The surface this binder covers, on a bacterial multi-ubiquitin domain-containing protein, is made of strands, neighboring loops and part of a helix. The binder is a nanobody with three variable loops, CDR1 to CDR3. All structures and binding effects here are computed, and only experiments could confirm them.

Target sequence: MNDHKITILINQTPYHFEQDTLSPQNFRDAVHAPGEYEVWQILKSPDPEGQLPKDDLQVTSEVLIKSGQHYRVVPPGTFGGTDGV

Starting nanobody: QVKLEESGGGLVQAGGSLRLSCAASERPSDDYLTAWFRQAPGAEREFVAVIDADTGDTYYADSVKGRFTISRDNAKVTVYLQMNNLKREDTAVYFCAVVVHRKIGGSDRFDVYWGQGTQVTVSS

The predicted pose of the binder on its target:
């Protein structure tokens, strides 16, 4: 149990969690996504050219979440996960 | 189950202000967030602001920080969006949504309920 709520954006919709560590499956469950969907953290990039996701990180294990973070849950190959490497 | 009614939209001159309201038909029994989104013609719906009904914590999109304020009245089960210093780029249909955290048997489930939207038009 915890007394803190952490609000993150997943696919631009805010969700709150009472835990501060989430697995990739926790993200998929929140948006009712199938298990093959990829989870990505969208890191802020001041790139005016719009080459997002430039510094985004694929979430493949548990991550510590903090309020205000942005995540996406997308089908495999839909998000440009190979483009930011 | 939860029905949302937005109001307060309209036509306003640039630099002006509007206050939107989002009234819920009932208070969810589980913890929930209330958020505002907007959708301009030809664009995807984008996040604007959110408030946690229990803690009062807020978060804003960068494009509206310092100009918009989200607030709540839990007794009326109503959330407000005060929009100041409006710009033509703020023209959109504004939607409220309630995101309910369903805690079922150790699993986290979320249900999202949407309002019908209210038009905000900012003229030059």
């Amino acid at each position: 149990m915890n007394d803190h709520k952490i609000t993150i954006l997943i696919n631009q919709t805010p969700y709150h969690f009472e835990q501060d560590t989430l697995s990739p499956q926790n993200f998929r469950d929140a948006v009712h996504a199938p298990g093959e969907y990829e989870v990505w953290q969208i890191l802020k990039s001041p790139d005016p050219e719009g080459q997002l996701p430039k510094d985004d990180l694929q979430v493949t294990s548990e991550v510590l979440i903090k309020s205000g973070q942005h995540y996406r849950v997308v089908p495999p190959g839909t998000f440009g996960g190979t483009d930011g490497v | 189950q939860v029905k949302l009614e937005e109001s307060g939209g309209g036509l306003v001159q640039a630099g002006g202000s509007l206050r939107l309201s989002c009234a819920a038909s009932e208070r969810p029994s589980d913890d929930y967030l209330t958020a505002w989104f907007r959708q301009a013609p030809g664009a995807e719906r984008e996040f604007v602001a959110v408030i946690d009904a229990d803690t009062g914590d807020t978060y804003y999109a960068d494009s509206v920080k310092g100009r918009f304020t989200i607030s709540r009245d839990n007794a009326k089960v109503t959330v407000y969006l005060q929009m100041n210093n409006l710009k033509r780029e703020d023209t959109a249909v504004y939607f409220c949504a309630v995101v309910v955290h369903r805690k079922i048997g150790g699993s986290d489930r979320f249900d999202v309920y949407w309002g019908q939207g209210t038009q905000v038009t900012v003229s030059s």

Numbering runs sequentially along each chain, without an antibody scheme. Every substitution is made in the nanobody, and each design is compared with the best design so far.

What happens with Asp31→Tyr in CDR1 and Asp52→Ala in CDR2? The pair is predicted to be deleterious. Asp31 forms a salt bridge with target Lys5, though it also lies near the like-charged target Glu18, and Asp52 hydrogen-bonds to target His16. The new placement is uncertain, but losing both carboxylates plausibly costs polar anchoring.

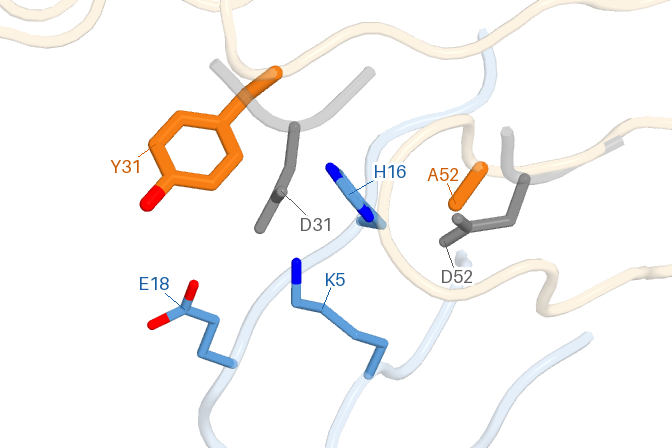
Asp31→Tyr and Asp52→Ala near target Lys5, His16 and Glu18, with old side chains gray, new ones orange and target residues blue. Here and below, any dashes link polar atoms that lie close in one sampled model; a bond that most other predictions lack is treated as absent in the text.

How do Lys103→Pro and Val112→Arg in CDR3 fare? This design is expected to be a weaker binder. Proline cannot keep Lys103's salt bridge with target Glu18, while Val112 only grazes target Tyr15. With no reliable model of the complex, neither substitution can be singled out.

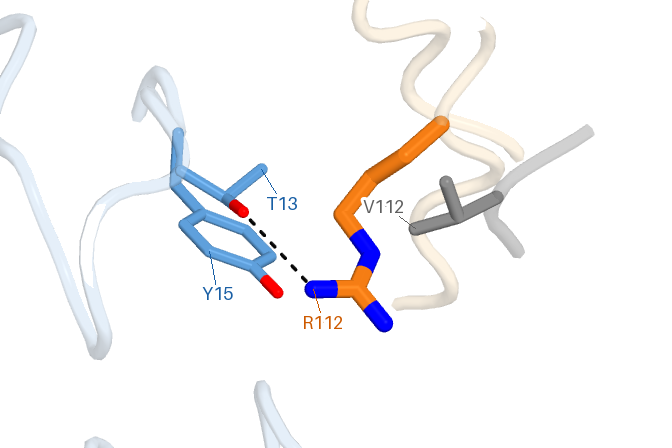
Val112→Arg near target Thr13 and Tyr15.

Does Thr55→Asp in CDR2 matter? It is predicted to be neutral. Threonine has no steady contact, and aspartate merely brushes target Lys5, apparently too lightly for the opposite charges to help. Thr55 stays.

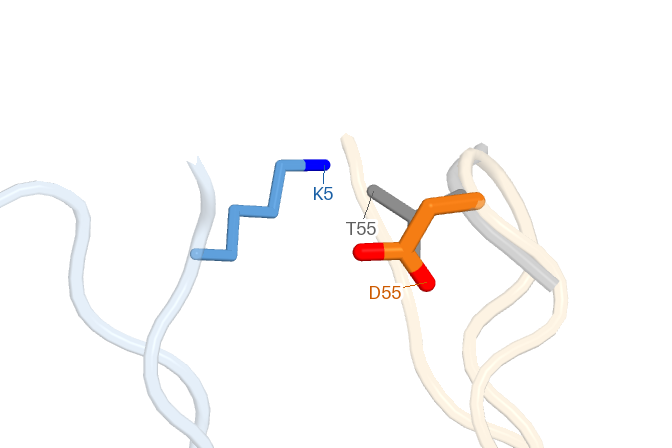
Thr55→Asp near target Lys5.

What does Phe110→Tyr do in CDR3? It is predicted to destabilize the complex. Phe110 rests against target Tyr15, His16, Phe17 and Ala30, with a backbone hydrogen bond to target His32. The variant's position is unresolved, but this snug site may lack room or a partner for a hydroxyl.

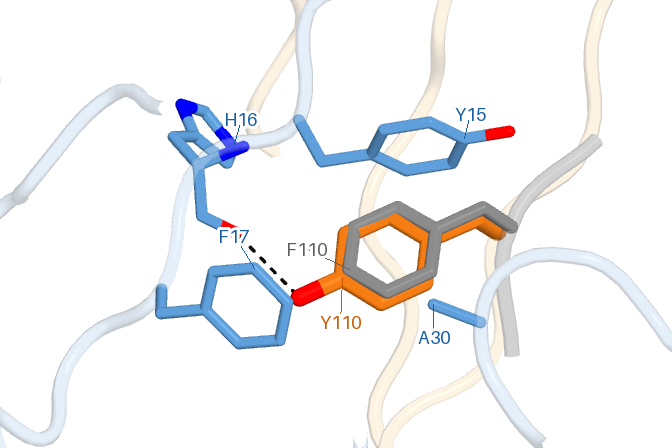
Phe110→Tyr among target Tyr15, His16, Phe17 and Ala30.

And Leu33→Met with Ala35→Trp, both in CDR1? The design is predicted to bind far worse. Leu33 lies against target Pro14, Tyr15 and His16, and Ala35 against that same proline. No dependable pose emerges, and either substitution could be disturbing this packing.

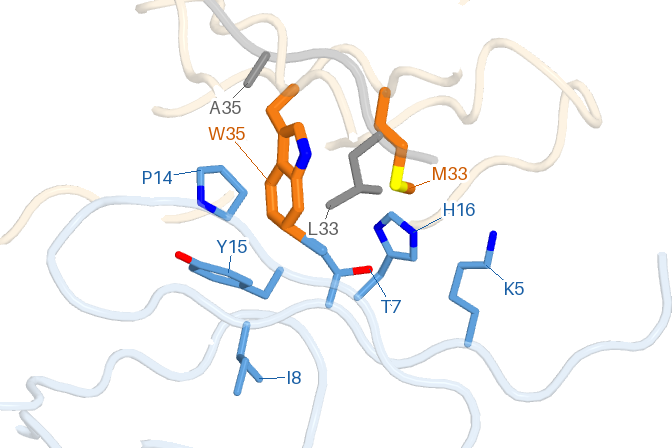
Leu33→Met and Ala35→Trp near target Lys5, Thr7, Ile8, Pro14, Tyr15 and His16.

What comes of Tyr59→Ala in CDR2 with Asp108→Glu in CDR3? Together they are expected to hurt. Tyr59 leans on target Gly68, whereas Asp108 only skims target Phe17, Gln19 and Asp29. The new contacts cannot be read with confidence.

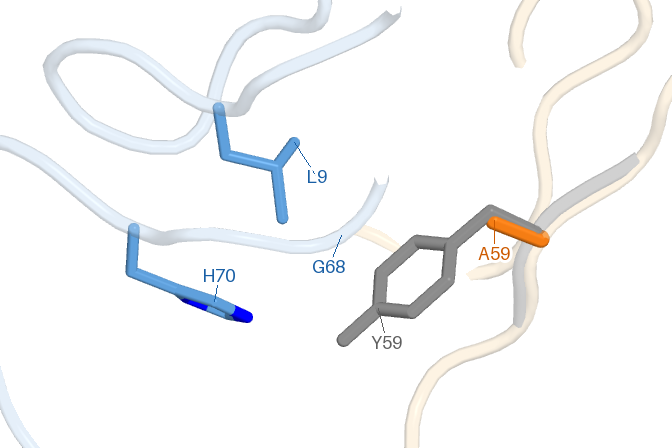
Tyr59→Ala, laid onto the earlier design's pose, near target Leu9, Gly68 and His70.

What about Tyr59→Ala alone? It too is predicted to be deleterious, so the previous loss need not involve Glu108. The pose is again uncertain, but a methyl group is probably too short to replace the ring's contact with the target.

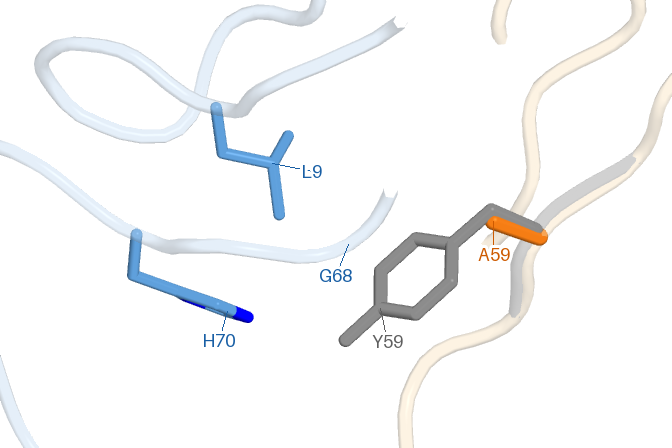
Tyr59→Ala alone, laid onto the earlier design's pose, near target Leu9, Gly68 and His70.

How does Leu33→Met behave by itself? It is predicted to stabilize the complex greatly, giving a new best design so far. Methionine keeps the contacts with target Pro14, Tyr15 and His16 and also reaches target Thr7, while Phe110 gains a backbone-to-backbone hydrogen bond with target Ala30. The flexible, unbranched chain may let the surfaces settle together. This also points to Trp35 as the likely problem in the earlier pair.

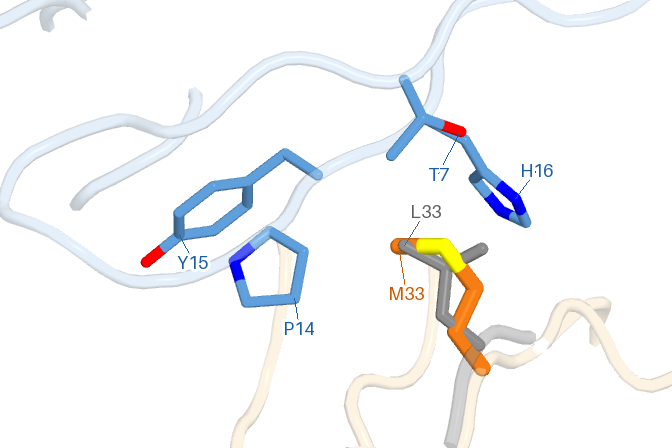
Leu33→Met beside target Thr7, Pro14, Tyr15 and His16.

With Met33 in place, what follows from Asp31→Phe and Lys103→Ile? The result is expected to be a much weaker binder. Neither hydrophobic side chain can preserve the salt bridges, to target Lys5 and Glu18 respectively. That is a plausible cause, although no trustworthy pose confirms it.

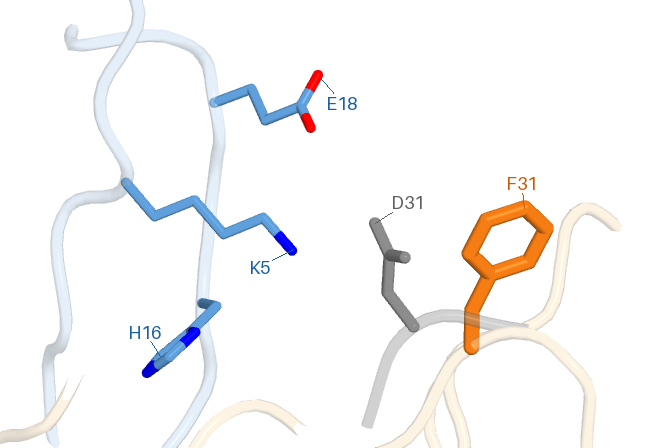
Asp31→Phe near target Lys5, His16 and Glu18.

What is the effect of Phe110→Pro? It is predicted to be strongly deleterious. Proline removes the aromatic ring and the backbone NH, and restricts a stretch that hydrogen-bonds to target Ala30 and His32. The placement is unclear, but both packing and backbone pairing could suffer.

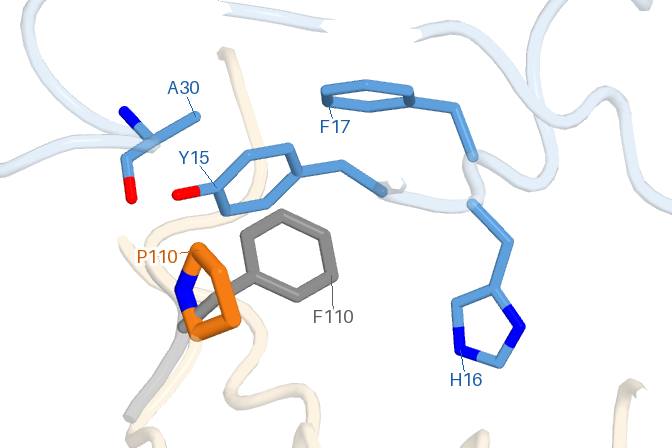
Phe110→Pro, laid onto the earlier design's pose, near target Tyr15, His16, Phe17 and Ala30.

Where do Val99→Ile and Arg109→Met in CDR3 lead? They are expected to help, and both are carried forward. Valine touches target Tyr15, and the larger isoleucine adds target Thr13 and Pro14. Methionine gives up arginine's hydrogen bond to target His32 but still lies against it, and now against target Asp29 too. Ala35 loosens its contact with target Pro14. Broader packing may explain the gain, though the credit cannot be divided.

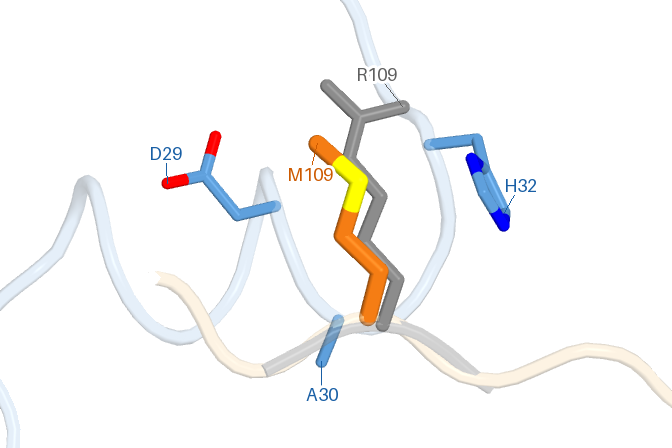
Arg109→Met near target Asp29, Ala30 and His32.

How does the complex respond to Ala35→Asp with Asp54→Tyr in CDR2? It is predicted to be greatly destabilized. Ala35 sits just within reach of target Pro14, and Asp54 forms a salt bridge with target Lys5. Without a credible pose, a charge beside the nonpolar proline and the lost bridge both remain suspects.

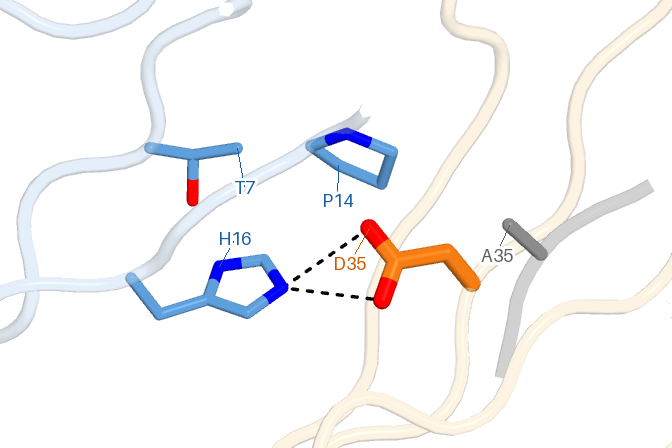
Ala35→Asp near target Thr7, Pro14 and His16.

What if Met33→Leu is combined with Asp52→Ser? The design is predicted to bind much worse. Leucine touches the same target residues that methionine does in the best design so far: Pro14, Tyr15 and His16. Asp52 by now has a salt bridge with target Lys5 as well as its hydrogen bond to target His16, and serine keeps only a faint touch on the histidine. Lys103 also loses its bridge to target Glu18. Since leucine was less favorable earlier, both substitutions may contribute.

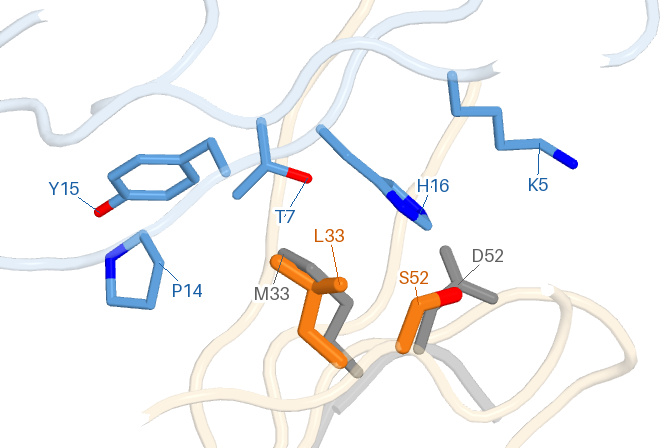
Met33→Leu and Asp52→Ser near target Lys5, Thr7, Pro14, Tyr15 and His16.

How does Phe110→Leu compare? It is expected to hurt badly, and the nanobody's position becomes uncertain. Leucine is hydrophobic but lacks the flat ring that meets target Tyr15, His16 and Phe17. Taken with tyrosine and proline, this suggests that the site needs phenylalanine's particular shape.

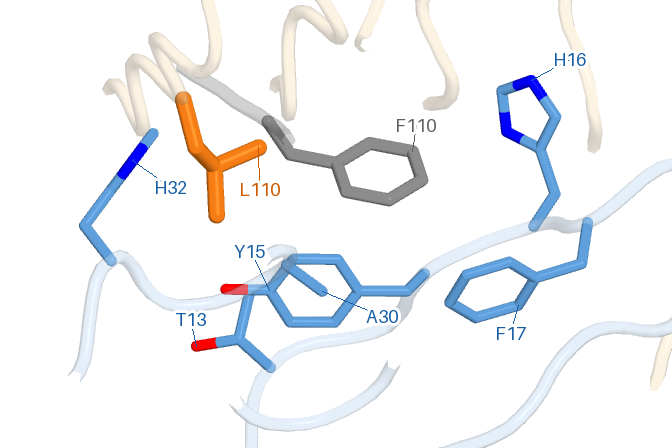
Phe110→Leu near target Thr13, Tyr15, His16, Phe17, Ala30 and His32.

What does Tyr59→Met bring? It is predicted to be beneficial and is kept. The side chain trades contact with target Gly68 for packing against target Thr7 and Leu9, and Ala35 closes up on target Pro14 again. Given the alanine result, this position seems to need length, with a flexible nonpolar chain fitting the strand better than a ring.

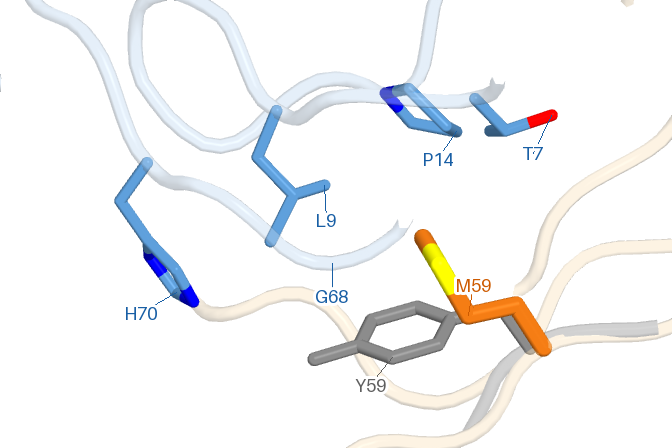
Tyr59→Met near target Thr7, Leu9, Pro14, Gly68 and His70.

What happens with Asp52→Leu and, in CDR3, Asp111→Ile? This design is expected to be a far weaker binder. Leucine rests against target Lys5 but offers neither the salt bridge to it nor the hydrogen bond to target His16. Isoleucine loses Asp111's hydrogen bond to target His32 and finds no steady contact. Nonpolar touch seems a poor replacement for these bonds.

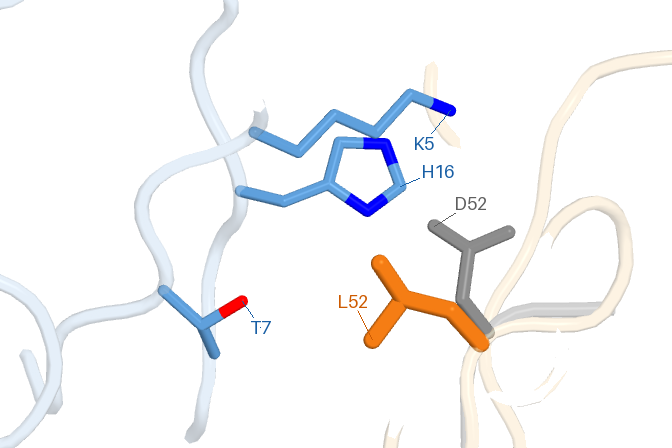
Asp52→Leu near target Lys5, Thr7 and His16.

The best design overall carries Leu33→Met, Tyr59→Met, Val99→Ile and Arg109→Met. It is predicted to bind far better than the starting nanobody, with a confidently modelled interface.

Final nanobody: QVKLEESGGGLVQAGGSLRLSCAASERPSDDYMTAWFRQAPGAEREFVAVIDADTGDTMYADSVKGRFTISRDNAKVTVYLQMNNLKREDTAVYFCAVIVHRKIGGSDMFDVYWGQGTQVTVSS

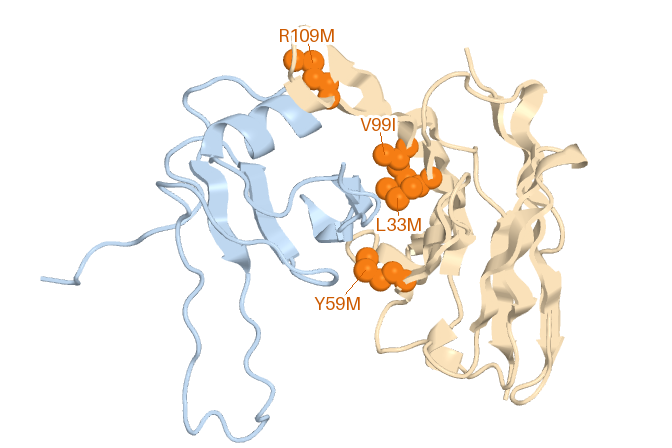
The final complex, with the target pale blue, the binder pale orange and side chains that differ from the start as orange spheres.

The predictions favor close nonpolar packing over the target's strands, from Thr7 and Leu9 to Pro14 through Phe17. On the binder, that means flexible methionines at 33 and 59, a small residue at 35 and, above all, phenylalanine at 110, with framework Phe37 and Phe47 and CDR2 Val50 also covering target Pro14. Ile99 and Met109 are favored as a pair.

Around that core, the predictions favor keeping polar partners: Asp52 for target Lys5 and His16, Lys103 for target Glu18, Asp111 for target His32, and a CDR3 backbone able to pair with target Ala30. The evidence for these side chains, and for position 35, comes from combined substitutions and is less certain. They argue against bulk or charge at 35, shortening 59 to alanine, replacing Phe110 even with a close relative, and trading the charged rim for hydrophobic side chains.